Q: An arginine projects from a helix beside a patch of leucines on the target, a LysR family transcriptional regulator from Pseudomonas aeruginosa. How does a nanobody meet that surface?
The target sequence is: MKTLGFSDDFDLYISVALTGSFSETGRVFEMPASSVMRRINNLEEKLETRLINRSTKKLVLTETGALFLKHARKISENINQARNEIKEHTSSAVGINLANK
The starting nanobody is: EVQLVESGGGLVQPGGSLRLSCAASGGTFEGDSMGWFRQAPGKEREFVAAILLNSTITAYADSVKGRFTISADNSKNTAYLQMNSLKPEDTAVYYCAKRDVLLGFDWGQGTLVTVSS

Predicted complex (target, then binder):
């Protein structure tokens, strides 16, 4: 069975781009900075390209990384929209409103 | 060139509230984030909160979760940090930051927040 590992890694990648820090992302996702780095490396392997520029102390994206962020953001927002539409449909039938996260 | 105009700091009693504002001009805004870092006397600058522009995606340091809320008005390129239930350990100079994902951070001048009885 193919996993949805790409989608989980999208949110992690978005957080790295947002915070500019593996350590801060680790705190957000409750995992060590080394685990964040490893999952980003795996994402880069799957995509066969570098997304993050590691040549300086500044954590910045490559040009491909910025392009990927644009798409990753839209995919994450679309997933949330789909979940919200399903919840609204289900909630109108049974009156349940569940908090996510 | 990005210019950041900060406002909203001051002196407040423990348990009080403040709202910081940071308006950005210049630069690109798609894929960028805005947020705050803070630096207390004798300590390193630390992350507080950030928001991805044109998005609802946010991040918070553990020390401020549940007390601070970051938001943005994308039509004004302005971020806001609502700080509730302030504690003496929140005393710091708060620096607005705008992160260009290709170029790194641009920083504001800093706004002093003092929480003291």
């Amino acid at each position: 069975m193919k996993t949805l590992g790409f989608s989980d890694d999208f949110d992690l990648y978005i957080s790295v781009a947002l915070t500019g820090s593996f350590s801060e992302t680790g705190r957000v996702f409750e995992m060590p900075a080394s685990s964040v780095m490893r999952r980003i490396n795996n994402l880069e392997e799957k995509l066969e390209t570098r997304l993050i520029n590691r040549s300086t102390k500044k954590l910045v994206l490559t040009e491909t990384g910025a392009l990927f962020l644009k798409h990753a953001r839209k995919i994450s927002e679309n997933i949330n929209q789909a979940r919200n539409e399903i919840k609204e449909h289900t909630s109108s039938a049974v009156g349940i409103n569940l908090a996510n996260k | 060139e990005v210019q950041l105009v900060e406002s909203g700091g001051g002196l407040v009693q423990p348990g009080g509230s403040l709202r910081l504002s940071c308006a950005a001009s210049g630069g690109t805004f798609e894929g960028d984030s805005m947020g705050w870092f803070r630096q207390a006397p004798g300590k390193e600058r630390e992350f507080v909160a950030a928001i991805l522009l044109n998005s609802t995606i946010t991040a918070y340091a553990d020390s401020v979760k549940g007390r601070f809320t970051i938001s943005a008005d994308n039509s004004k390129n302005t971020a806001y940090l609502q700080m509730n239930s302030l504690k003496p350990e929140d005393t710091a100079v708060y620096y607005c930051a705008k992160r260009d994902v290709l170029l790194g951070f641009d920083w504001g001048q800093g706004t002093l927040v003092t929480v003291s009885s």

A: That arginine is R73, counting sequentially along each chain rather than by an antibody scheme. All structures and binding outcomes here are computed, not measured. The binder's CDR2 lies against target I14, L18, R73 and E77, its CDR3 follows the target loop from K58 to L61, and its E30 forms a salt bridge with target K70. The best design so far serves as the reference for each mutant.

Q: What happens with L52F and L103R? In CDR2, L52 rests on target L18 and R73; in CDR3, L103 makes a backbone hydrogen bond to target K58.

A: This mutant is predicted to bind much more tightly and becomes the reference. F52 keeps the old contacts and adds target I14, A17 and L69, while R103 only grazes target K58 and V60. Binder S33 and N54 lose their hydrogen bonds. The ring probably fills the nonpolar patch better, though the substitutions are not separated.

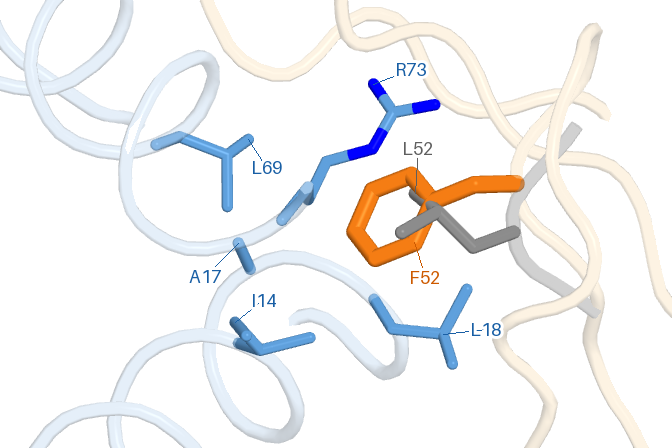
L52F with target I14, A17, L18, L69 and R73, showing the old side chain in gray, the new in orange and the target in blue. Here and below, any dashes link polar atoms that lie close in one sampled model; the discussion ignores those that don't recur across predictions.

Q: And F52L with L53T? F52 covers that patch, and the backbone of L53 hydrogen bonds to target R73.

A: The pair is predicted to bind far more weakly, so the reference stands. No reliable pose emerges. Losing the ring may matter, but the starting design docks with L52, so T53 or the surrounding sequence could contribute.

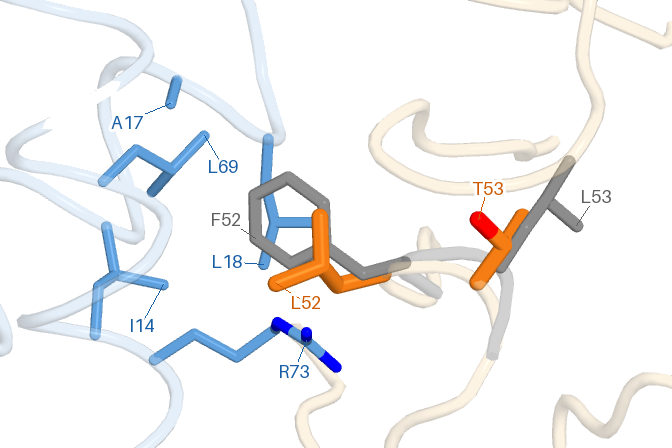
F52L and L53T near target I14, A17, L18, L69 and R73.

Q: What about N54V and I57V in CDR2? N54 brushes target R73, and I57 lies against target I14, R73 and E77.

A: The mutant is predicted to bind much more weakly and is dropped. Its placement is uncertain. Valine might shorten the reach of position 57 or strain the turn at 54.

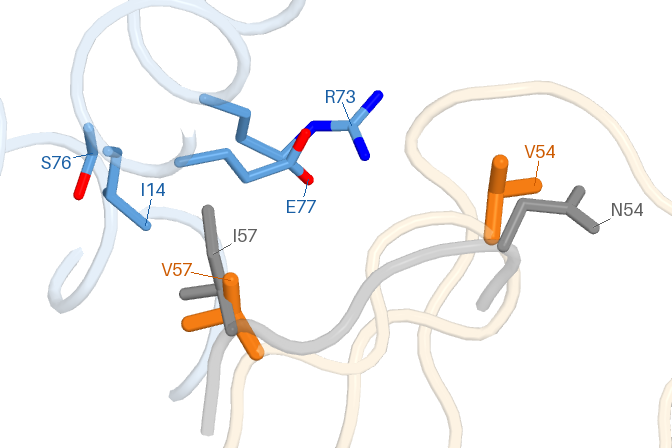
I57V and N54V beside target I14, R73, S76 and E77.

Q: How do F52N and R103I fare? F52 sits among target I14, A17, L18, L69 and R73, whereas R103 skims target K58 and V60.

A: Together they are predicted to bind far more weakly, and neither is kept. There is no trustworthy pose to inspect, but a small polar amide seems a poor cover for a nonpolar patch.

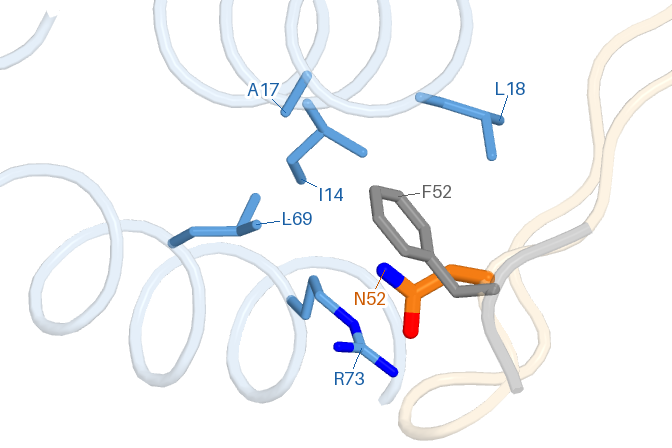
F52N laid onto the reference pose, with target I14, A17, L18, L69 and R73.

Q: Consider G31P in CDR1 and G104V in CDR3. G31 lightly touches target L69 and R73, and G104 target V60.

A: This one is predicted to bind much more weakly and is set aside. It finds no convincing position. Proline and valine both restrict the backbone, so either could disturb a loop shape that glycine allows.

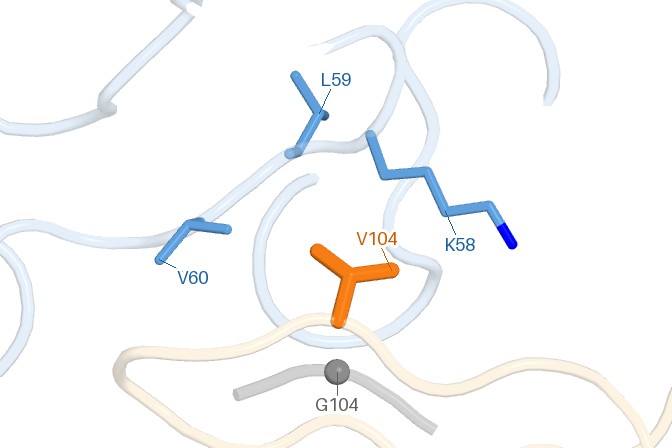
G104V next to target K58, L59 and V60.

Q: What do N54W and I57T do? N54 is at the fringe of target R73, while I57 leans on target I14, R73 and E77.

A: They give a nanobody predicted to bind far more weakly, leaving the reference unchanged. W54 makes no lasting contact, and T57 hydrogen bonds to target E77 in place of the old packing. That bond may be poor compensation for lost nonpolar contact.

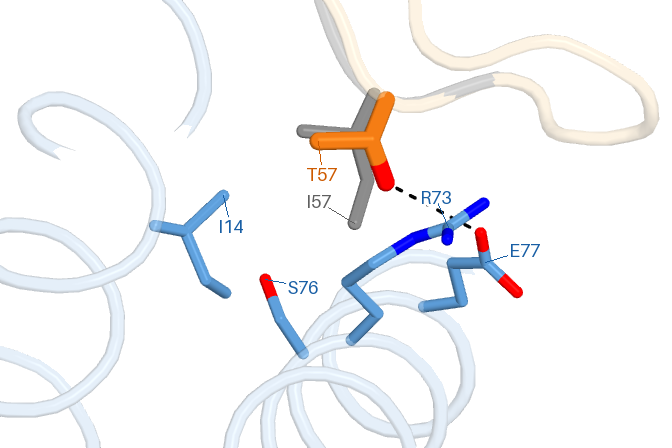
I57T with target I14, R73, S76 and E77.

Q: And I57L with R103G? I57 spans target I14, R73 and E77; R103 has only glancing contact with target K58 and V60.

A: The mutant is predicted to bind much more weakly and goes no further. L57 meets target R73, S76 and E77 but leaves I14, and G103 grazes target L59 and V60. Binder E30 and V101 stop packing against target K70 and L61, respectively. Leucine's different branching or glycine's flexibility may unsettle the fit.

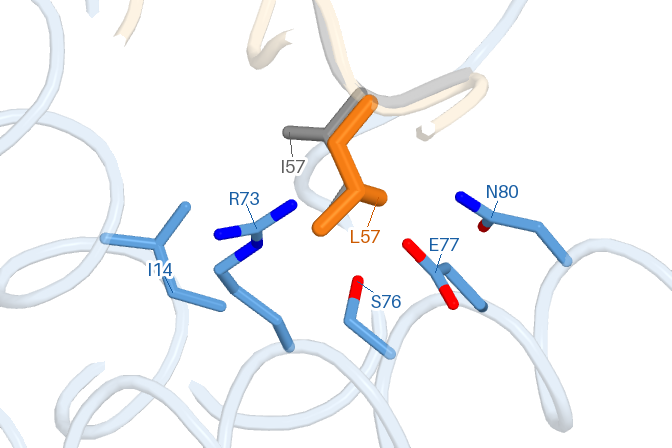
I57L among target I14, R73, S76, E77 and N80.

Q: What comes of S55Y and I57W? In CDR2, S55 hydrogen bonds to target E77, which I57 contacts along with target I14 and R73.

A: The result is predicted to bind more weakly, so the reference holds. Y55 has no stable partner, and W57 turns toward target I14, S15 and L18. Binder F105 gains target T19, but binder E30 loses its packing on target K70. The new contacts apparently do not repay those given up at target R73 and E77.

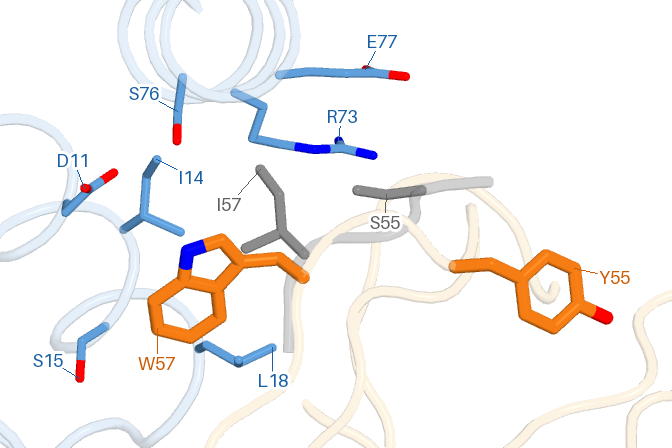
I57W and S55Y with target I14, S15, L18, R73 and E77.

Q: How about F52I and N54G? F52 occupies the patch around target L18 and L69, and N54 just reaches target R73.

A: This combination is predicted to bind far more weakly and is discarded. No dependable pose appears. Isoleucine lacks the ring's broad face, and glycine may loosen the loop.

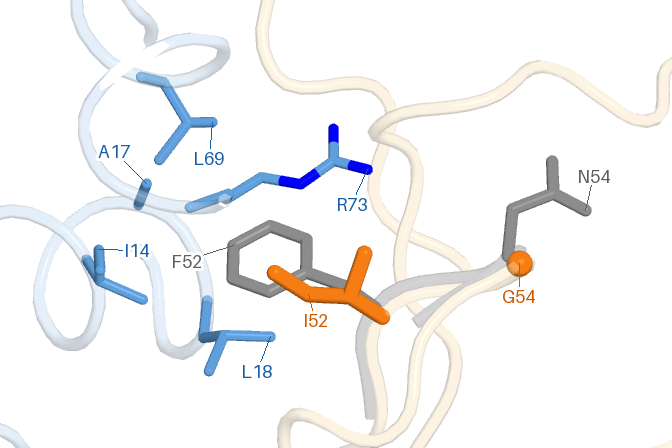
F52I and N54G near target I14, A17, L18, L69 and R73.

Q: What of S33M in CDR1 and F105L in CDR3? S33 grazes target L18, and F105 rests on target G20.

A: The mutant is predicted to bind much more weakly, and both are left behind. With the pose unresolved, crowding by methionine or loss of the flat ring are only guesses.

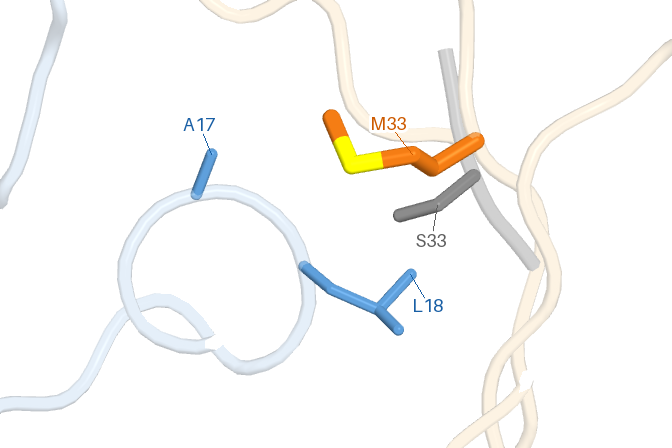
S33M beside target A17 and L18.

Q: And T56L with R99E? In CDR2, T56 brushes target E77. In CDR3, R99 lies on target G20 and hydrogen bonds to the backbones of target A17 and L59.

A: These are predicted to bind far more weakly, so the reference stays. No clear pose forms. Glutamate cannot donate hydrogen bonds to backbone carbonyls as arginine does, a plausible cause, although L56 could share responsibility.

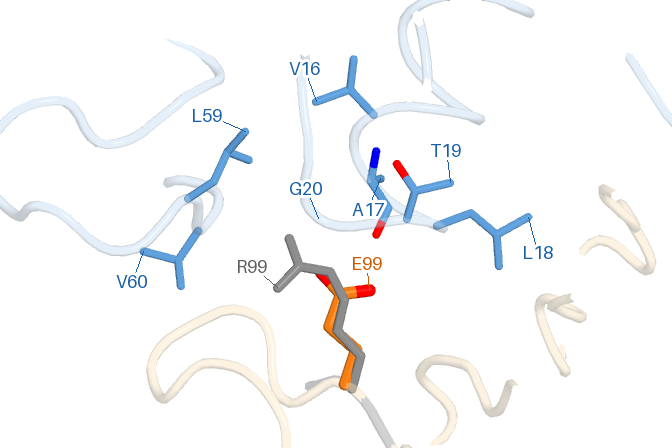
R99E laid onto the reference pose, with target A17, G20 and L59.

Q: What happens with G31L and V101P? G31 skims target L69 and R73. V101, in CDR3, sits against target L61 and shares a backbone hydrogen bond with it.

A: The mutant is predicted to bind more tightly and is the new reference. L31 settles on target A66, L69, K70 and R73, while P101 keeps its L61 contacts and adds target L69. Binder E30 and F47 gain backbone hydrogen bonds to target R73 and E24, respectively, though F52 and R99 stop packing on target A17 and G20. Leucine probably covers exposed helix surface, and proline may stiffen CDR3.

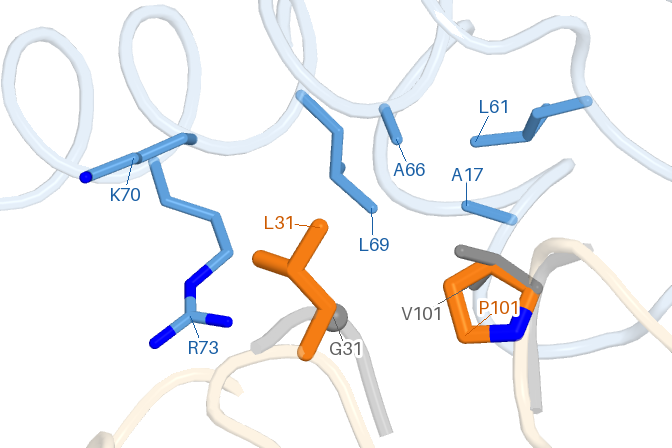
V101P and G31L with target L61, A66, L69, K70 and R73.

Q: What about A50V and S55R in CDR2? A50 sits against target L18, and S55 hydrogen bonds to target E77.

A: The pair is predicted to bind much more weakly and is not retained. Its position is unreliable. Valine may crowd L18, and arginine, though opposite in charge to E77, would come near target R73 and K74.

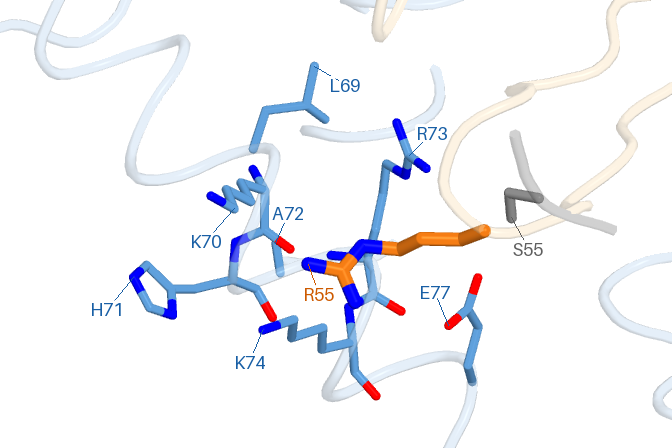
S55R laid onto the reference pose, with target K70, R73, K74 and E77.

Q: How do L31M and T56W compare? L31 lies along target A66, L69, K70 and R73, and T56 has slight contact with target E77.

A: This mutant is predicted to bind far more weakly, so nothing carries forward. M31 retains only target A66 and L69, W56 reaches target N80, and binder F47 loses its hydrogen bond to target E24. Flexible methionine may sit less snugly, or tryptophan may shift the binder.

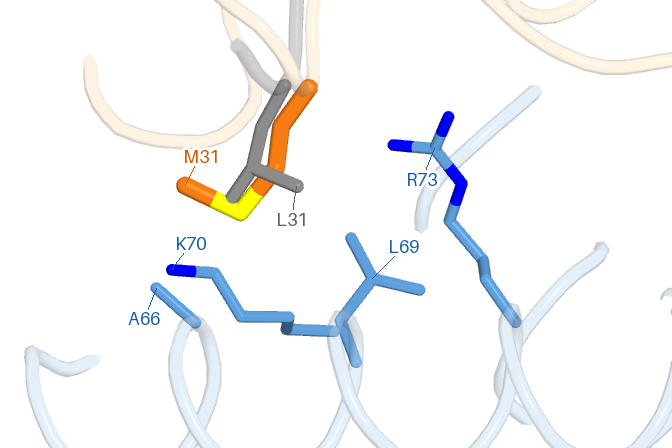
L31M against target A66, L69, K70 and R73.

Q: And F29G with T58A? The binder's F29, in CDR1, has no persistent target contact, and its T58, in CDR2, grazes target L18.

A: The mutant is predicted to bind more tightly and takes over as the reference. G29 still has no steady partner, and A58 still grazes target L18. Binder R103 gains a backbone hydrogen bond to target K58. Contacts at the substituted positions do not explain the gain; the loops may simply settle better.

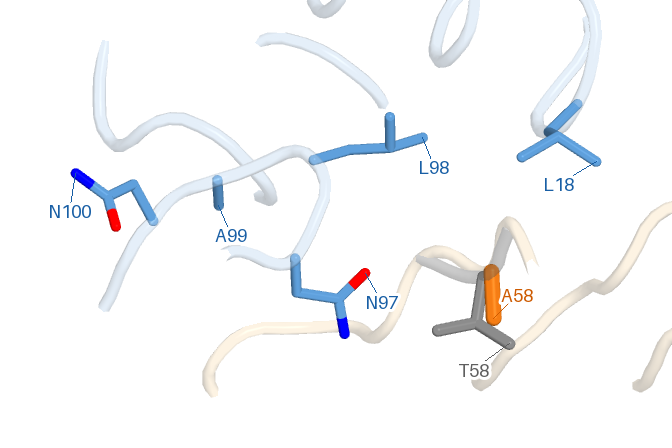
T58A with target L18, N97, L98, A99 and N100.

Q: What do L31M and A59M do? L31 now rests on target A66, L69 and K70, while A59, in CDR2, lightly touches target S15 and L18.

A: The combination is predicted to bind more weakly, and the reference remains. M31 trades target A66 for R73, and M59 meets target I14, S15, L18 and F29. Binder N54 gains a backbone hydrogen bond to target R73 and R99 regains target G20, but L102 leaves target L61. Added contacts need not mean a better fit. Both M31 mutants fall behind, which hints at a preference for leucine without isolating it.

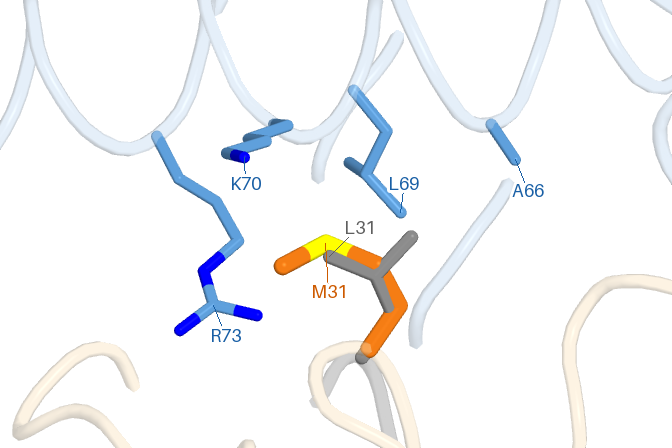
L31M beside target A66, L69, K70 and R73.

Q: What about A50P and F105L? A50 contacts target L18, and F105 lies over target T19 and G20.

A: They are predicted to bind much more weakly and are not adopted. No credible pose results. Proline could distort the strand entering CDR2, and leucine may cover T19 and G20 less well.

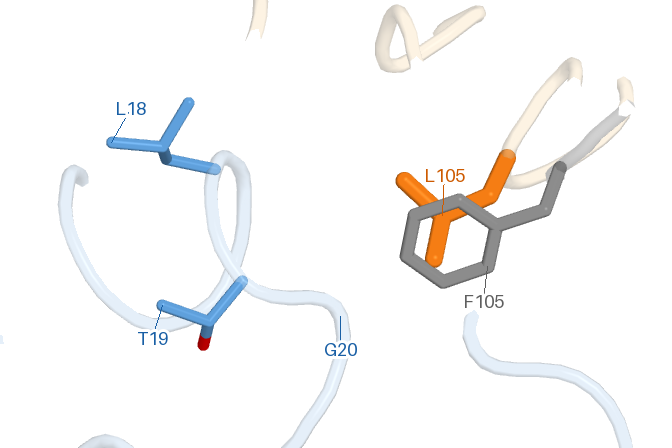
F105L near target L18, T19 and G20.

Q: Which design comes out best overall?

A: The one carrying F29G, G31L, L52F, T58A, V101P and L103R. It is predicted to bind far more tightly than the start, with a confidently modelled interface.
Its sequence is: EVQLVESGGGLVQPGGSLRLSCAASGGTGELDSMGWFRQAPGKEREFVAAIFLNSTIAAYADSVKGRFTISADNSKNTAYLQMNSLKPEDTAVYYCAKRDPLRGFDWGQGTLVTVSS

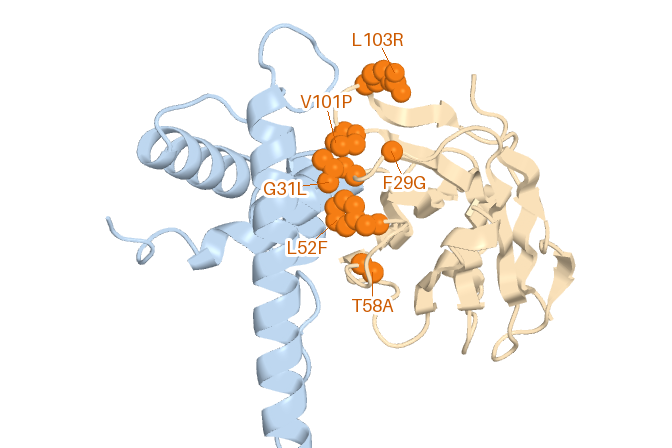
The final complex, with the target pale blue, the binder pale orange and side chains that differ from the start as orange spheres.

Q: What does this target want from a binder?

A: The predictions favor a well-fitted nonpolar center: aromatic F52 over target I14, L18, L69 and R73, small A50 against target L18, and branched I57 along target R73 and E77. Binder L31, P101 and L102 extend that cover across target L61, A66 and L69, while F47 and F105 flank target T19.

Around it, they favor specific polar partners: binder E30 for target K70, a small hydroxyl at 55 for target E77, and R99 for the backbones of target A17 and L59. The binder's backbone at 101 and 103 bonds to target L61 and K58.

They weigh against smaller residues at 52, replacing I57, bulk at 50, 55 or 56, an acid at 99 and leucine at 105. Because the substitutions come in pairs, each of these preferences is an inference.